Student: The target is UreE, a urease accessory protein from Prochlorococcus marinus. Its sequence is: MRMNKQIVVTDWIKEKPKLGSFLKLTLSSDERRILRGKRLTDCDQEIILQLPREGKLNDGDILSTNKSNFYVEIVAKKENLIEISSNSKIELIKTAYHLGNRHVELEIEEGILLTKSDYVIKNMLLNFKVNIKNTKKKFFPERGAHSHE

The starting design is an 89-residue minibinder: SERRVLMMQAFLQEAYDILARNIDEETADYFRQAAFPGFELLDLSEEELEEALREAVGIAREAARRGDGAEAIRRLKELIARYEREQEQ

What is the site like?

Tutor: It spans strands and loops of UreE, with hydrophobic Ile7, Leu19, Leu23 and Phe70 among charged residues such as Lys24 and Asp44. All the structures and binding outcomes we discuss are computed, not measured.

Student: In binder helix 2, Tyr30 rests against target Asp42 and Cys43, hydrogen bonding to Asp44 and the Cys43 backbone. Is Y30V likely to harm binding?

Tutor: Yes, it is predicted to be very harmful, so Tyr30 stays. The mutant cannot be placed reliably on the target. Valine probably lacks both the reach to cover that patch and the hydroxyl to bond with it.

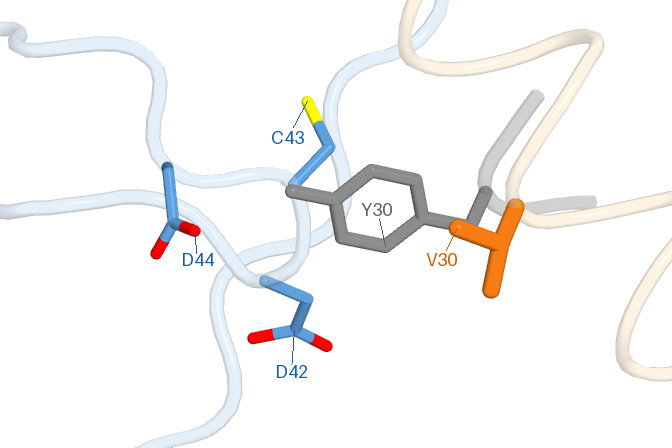
Y30V beside target Asp42, Cys43 and Asp44, with the old side chain gray, the new one orange and target residues blue. Here and below, any dashes link polar atoms that lie close in one sampled model; the text counts only contacts that most of the models share.

Student: Leu6, in binder helix 1, touches target Leu19. Would L6E help or hurt?

Tutor: It is predicted to help, and joins the working design. Glutamate still touches Leu19, while binder Gln9 gains a hydrogen bond to the target's Gly20 backbone. Binder Tyr30 and Pro37 add packing against target Asp44 and Leu23, respectively. Perhaps glutamate suits a partly exposed position, its carbons against Leu19 and its charge in water.

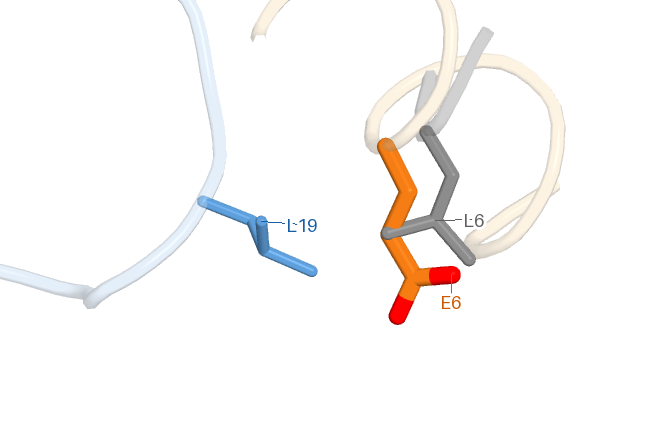
L6E beside target Leu19.

Student: Binder Gln9 has that bond to Gly20 and also touches target Leu19. Q9E: good idea or bad idea for binding?

Tutor: Bad idea; predicted binding drops, and Gln9 stays. Glutamate keeps both contacts, but among shifts elsewhere, binder Glu6 leaves Leu19 and binder Asp29 loses its salt bridge to target Lys24. A second negative charge one turn from Glu6 may unsettle the fit.

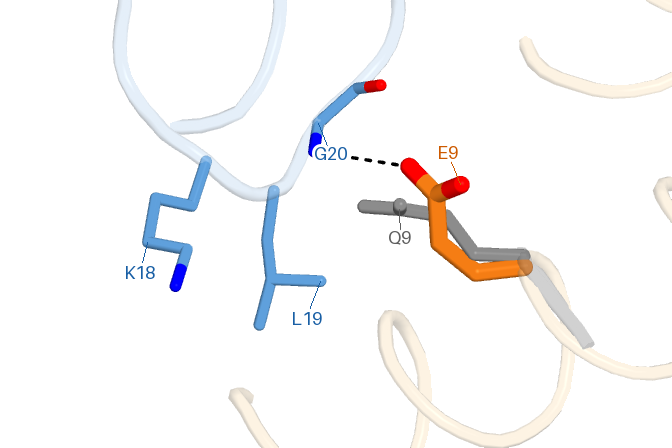
Q9E beside target Lys18, Leu19 and Gly20.

Student: Val5, in binder helix 1, lies against target Leu19 and Asn69. Does the V5L mutant bind worse than the working design?

Tutor: No, it is expected to bind about the same, and Val5 is kept. Leucine touches only Asn69, and Gln9's bond to target Gly20 disappears, while new contacts form with target Met1 and Cys43. The gains and losses may cancel.

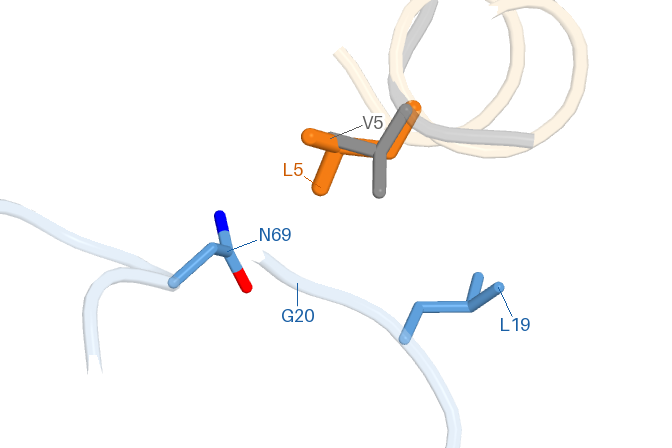
V5L beside target Leu19, Gly20 and Asn69.

Student: Gln33, in binder helix 2, contacts target Lys24 and Cys43 and hydrogen bonds to the Lys24 backbone. Is Q33A likely to be harmful?

Tutor: Yes, the predicted loss is large, so Gln33 remains. No dependable bound arrangement emerges. Alanine has no amide to bond with the target strand, which suggests that glutamine anchors the helix there.

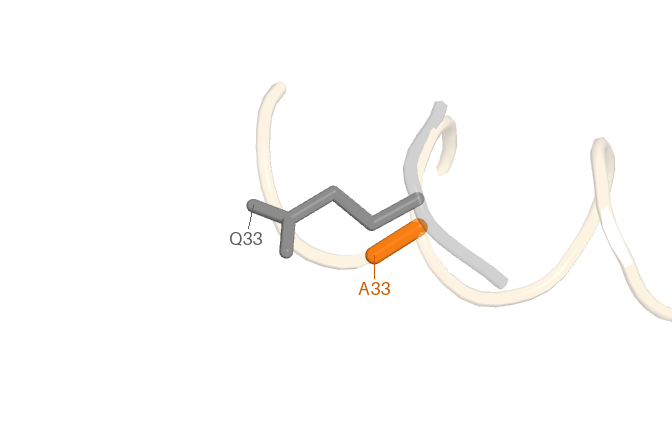
Q33A, with the old binder laid onto the new pose and no target residue near enough to draw.

Student: Glu71, in binder helix 4, has no lasting contact with the target. Would E71L help or hurt?

Tutor: Neither, really, by prediction, so Glu71 stays. Leucine makes no steady contact either, which probably explains why. Contacts with target Gly20 and Lys67 lapse elsewhere at no apparent cost.

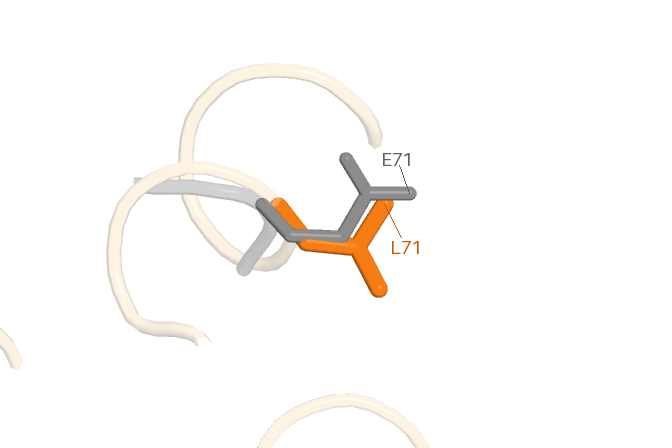
E71L, with no target residue near enough to draw.

Student: Pro37, in binder helix 2, sits against target Leu23 and Phe70. Is P37V a good idea or a bad one?

Tutor: A good one: predicted affinity rises, and the working design takes Val37. It keeps both contacts and adds target Gln45. A small branched side chain probably fills this largely hydrophobic spot better, and replacing proline may also steady the helix.

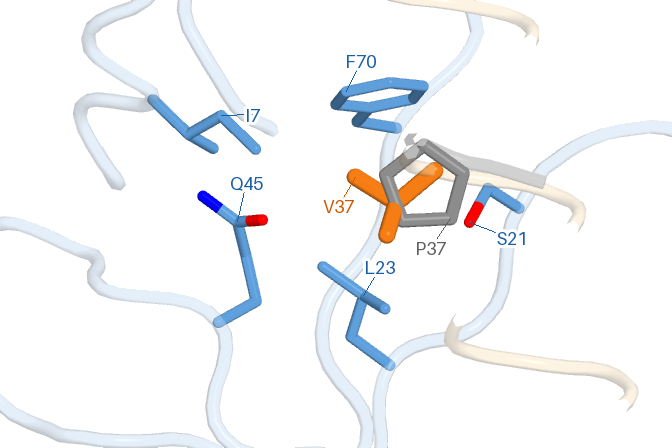
P37V among target Ile7, Ser21, Leu23, Gln45 and Phe70.

Student: Next door, binder Phe36 covers target Gly20 and Ser21. Is binding worse after F36M?

Tutor: No, computed binding is about the same, and Phe36 is retained. Methionine touches only Ser21, while binder Val5 picks up Gly20. A long, flexible hydrophobic side chain seems able to stand in for the ring.

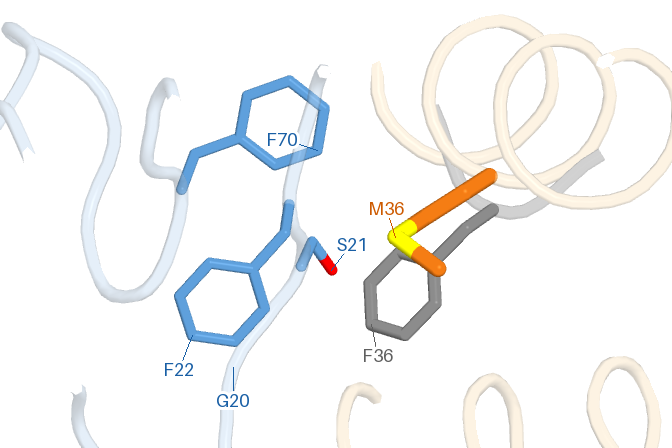
F36M beside target Gly20, Ser21, Phe22 and Phe70.

Student: Binder Gln9 currently just leans on target Leu19. Is Q9W likely to do harm?

Tutor: No, it is predicted to be neutral, so Gln9 stays. Tryptophan also rests on Leu19 and finds no new partner. This position appears to accept bulk more readily than negative charge.

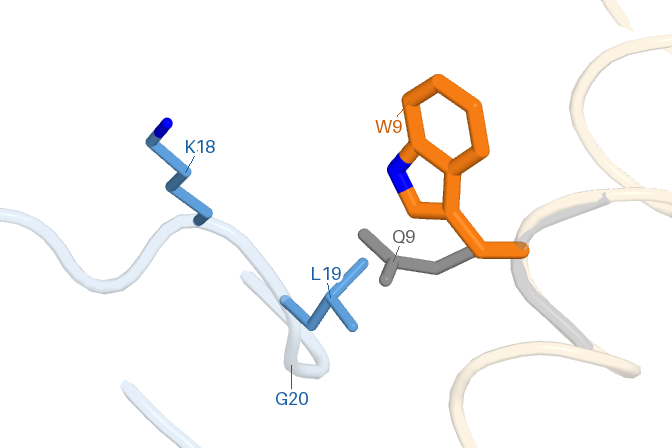
Q9W beside target Lys18, Leu19 and Gly20.

Student: Binder Val37 meets target Leu23, Gln45 and Phe70. Would V37Y help or hurt the interaction?

Tutor: It is predicted to hurt badly, and valine stays. Tyrosine keeps Gln45 and Phe70 but loses Leu23, and binder Gln33 no longer packs against target Lys24. The ring is probably too large for the space and displaces its neighbors.

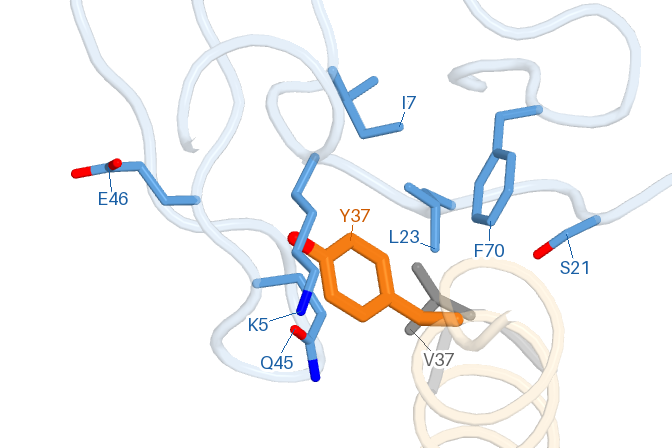
V37Y among target residues including Leu23, Gln45 and Phe70.

Student: Farther along binder helix 2, Leu41 touches target Lys67 and Phe70. L41F: good idea or bad?

Tutor: Good idea; modelled binding improves, and Phe41 enters the working design. It keeps Phe70 and trades Lys67 for target Lys5 and Ile7, while binder Phe36 gains target Asn69. The broader ring plausibly covers more nonpolar surface, including the carbon chain of Lys5.

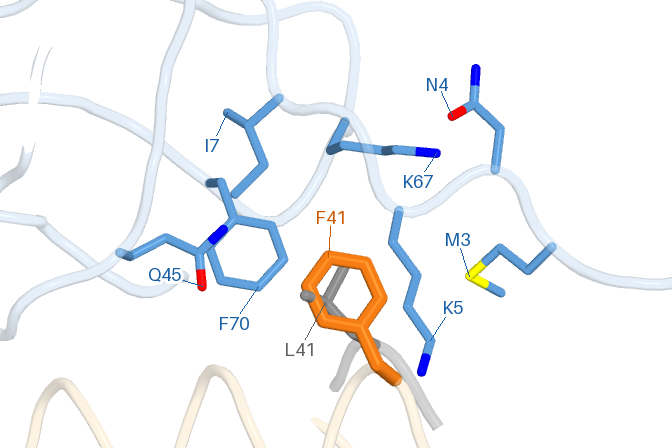
L41F among target residues including Lys5, Ile7, Lys67 and Phe70.

Student: Binder Phe36 now spans target Gly20, Ser21, Asn69 and Phe70. Is the F36N mutant a worse binder than the working design?

Tutor: Yes, it is predicted to bind far worse, so Phe36 stays. Asparagine reaches only Ser21, and binder helix 1 loses contacts with target Leu19, Gly20 and Asn69. Since methionine is tolerated, the need is probably for size and hydrophobicity rather than a ring as such.

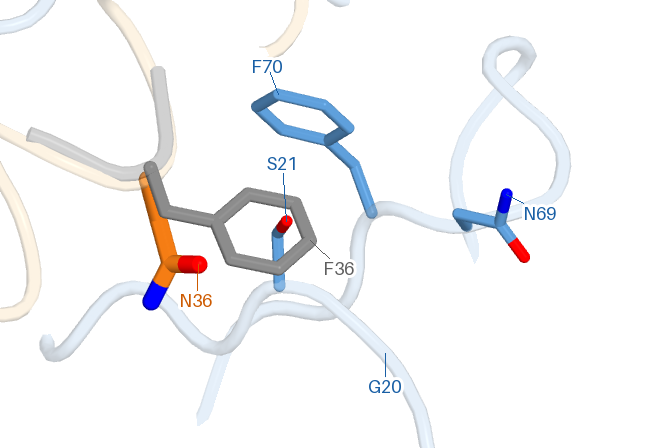
F36N beside target Gly20, Ser21, Asn69 and Phe70.

Student: Binder Phe41 lies against target Lys5, Ile7 and Phe70. Is F41Q likely to harm binding?

Tutor: No, the prediction is neutral, and Phe41 is kept. Glutamine gives up Ile7 and Phe70 but still touches Lys5 and hydrogen bonds to its backbone. That bond, perhaps with a new salt bridge from binder Glu84 to target Arg2, may offset the lost packing.

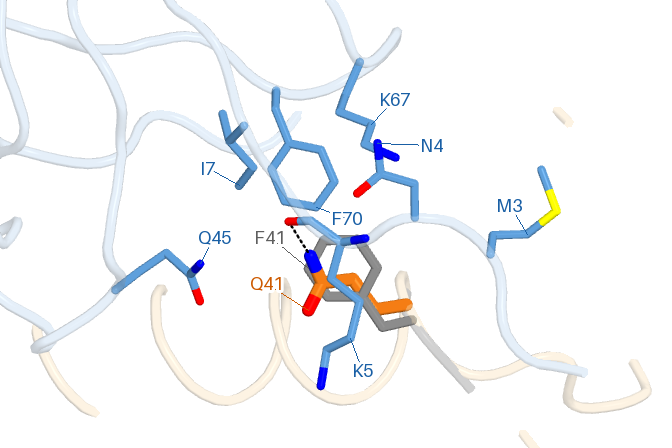
F41Q among target residues including Lys5, Ile7 and Phe70.

Student: Would F41D, replacing the same ring on the same patch, help or hurt?

Tutor: It is expected to hurt, so Phe41 remains. Aspartate forms a salt bridge with target Lys67 and a backbone hydrogen bond to target Arg2, but leaves Lys5, Ile7 and Phe70. Shorter than glutamine and charged, it seems unable to hold any of that patch.

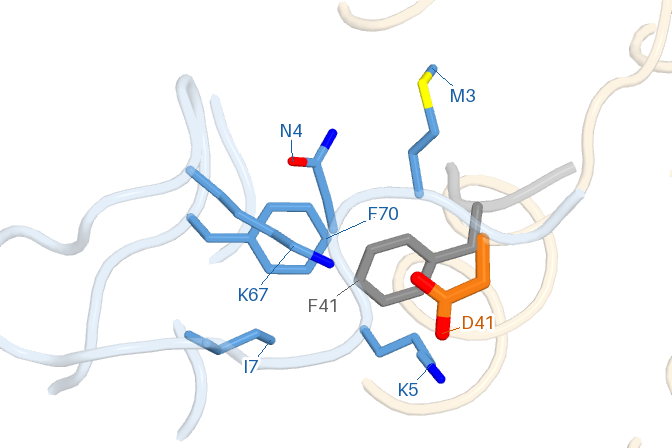
F41D among target residues including Lys5, Ile7, Lys67 and Phe70.

Student: Binder Glu6 touches target Leu19. Is E6L a good or bad idea for binding?

Tutor: Bad idea; predicted affinity falls, and Glu6 stays. Leucine still touches Leu19, while binder Tyr30 loses target Asp42. Both directions of this swap favor glutamate, though the local contacts do not explain why.

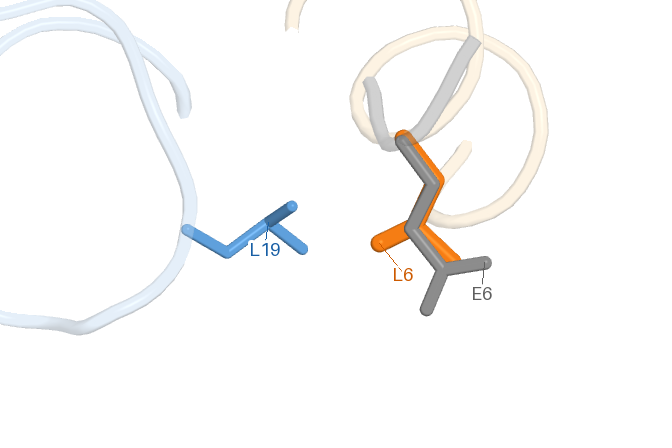
E6L beside target Leu19.

Student: Which design is best overall?

Tutor: The one carrying L6E, P37V and L41F. It is predicted to bind far better than the start, with a confidently modelled interface: SERRVEMMQAFLQEAYDILARNIDEETADYFRQAAFVGFEFLDLSEEELEEALREAVGIAREAARRGDGAEAIRRLKELIARYEREQEQ

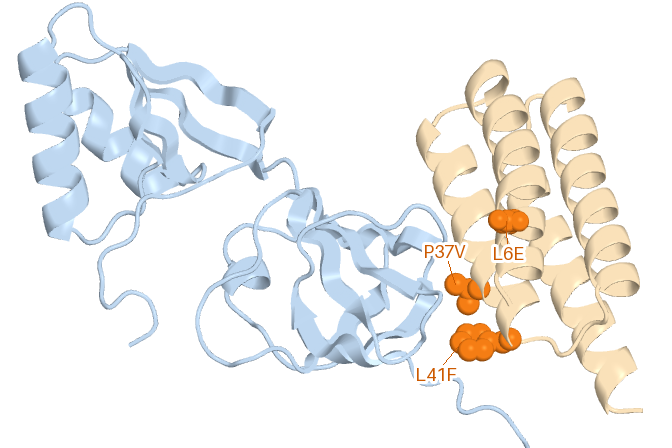
The final complex, with the target pale blue, the binder pale orange and side chains that differ from the start as orange spheres.

Student: So what does this target want from a binder?

Tutor: The predictions favor an interface carried by binder helix 2. Tyr30 and Gln33 supply packing and hydrogen bonds, to target Asp44 and the Lys24 backbone respectively. Binder position 36 needs a sizable hydrophobic side chain, such as phenylalanine or methionine, and 37 a compact one like valine. At 41, either phenylalanine's packing or glutamine's hydrogen bond serves.

In binder helix 1, along target Leu19, glutamate is favored over leucine at 6, while 5 and 9 tolerate larger side chains. The predictions argue against trimming Tyr30 or Gln33, a short polar residue at 36, a bulky ring at 37, and negative charge at 9 or 41.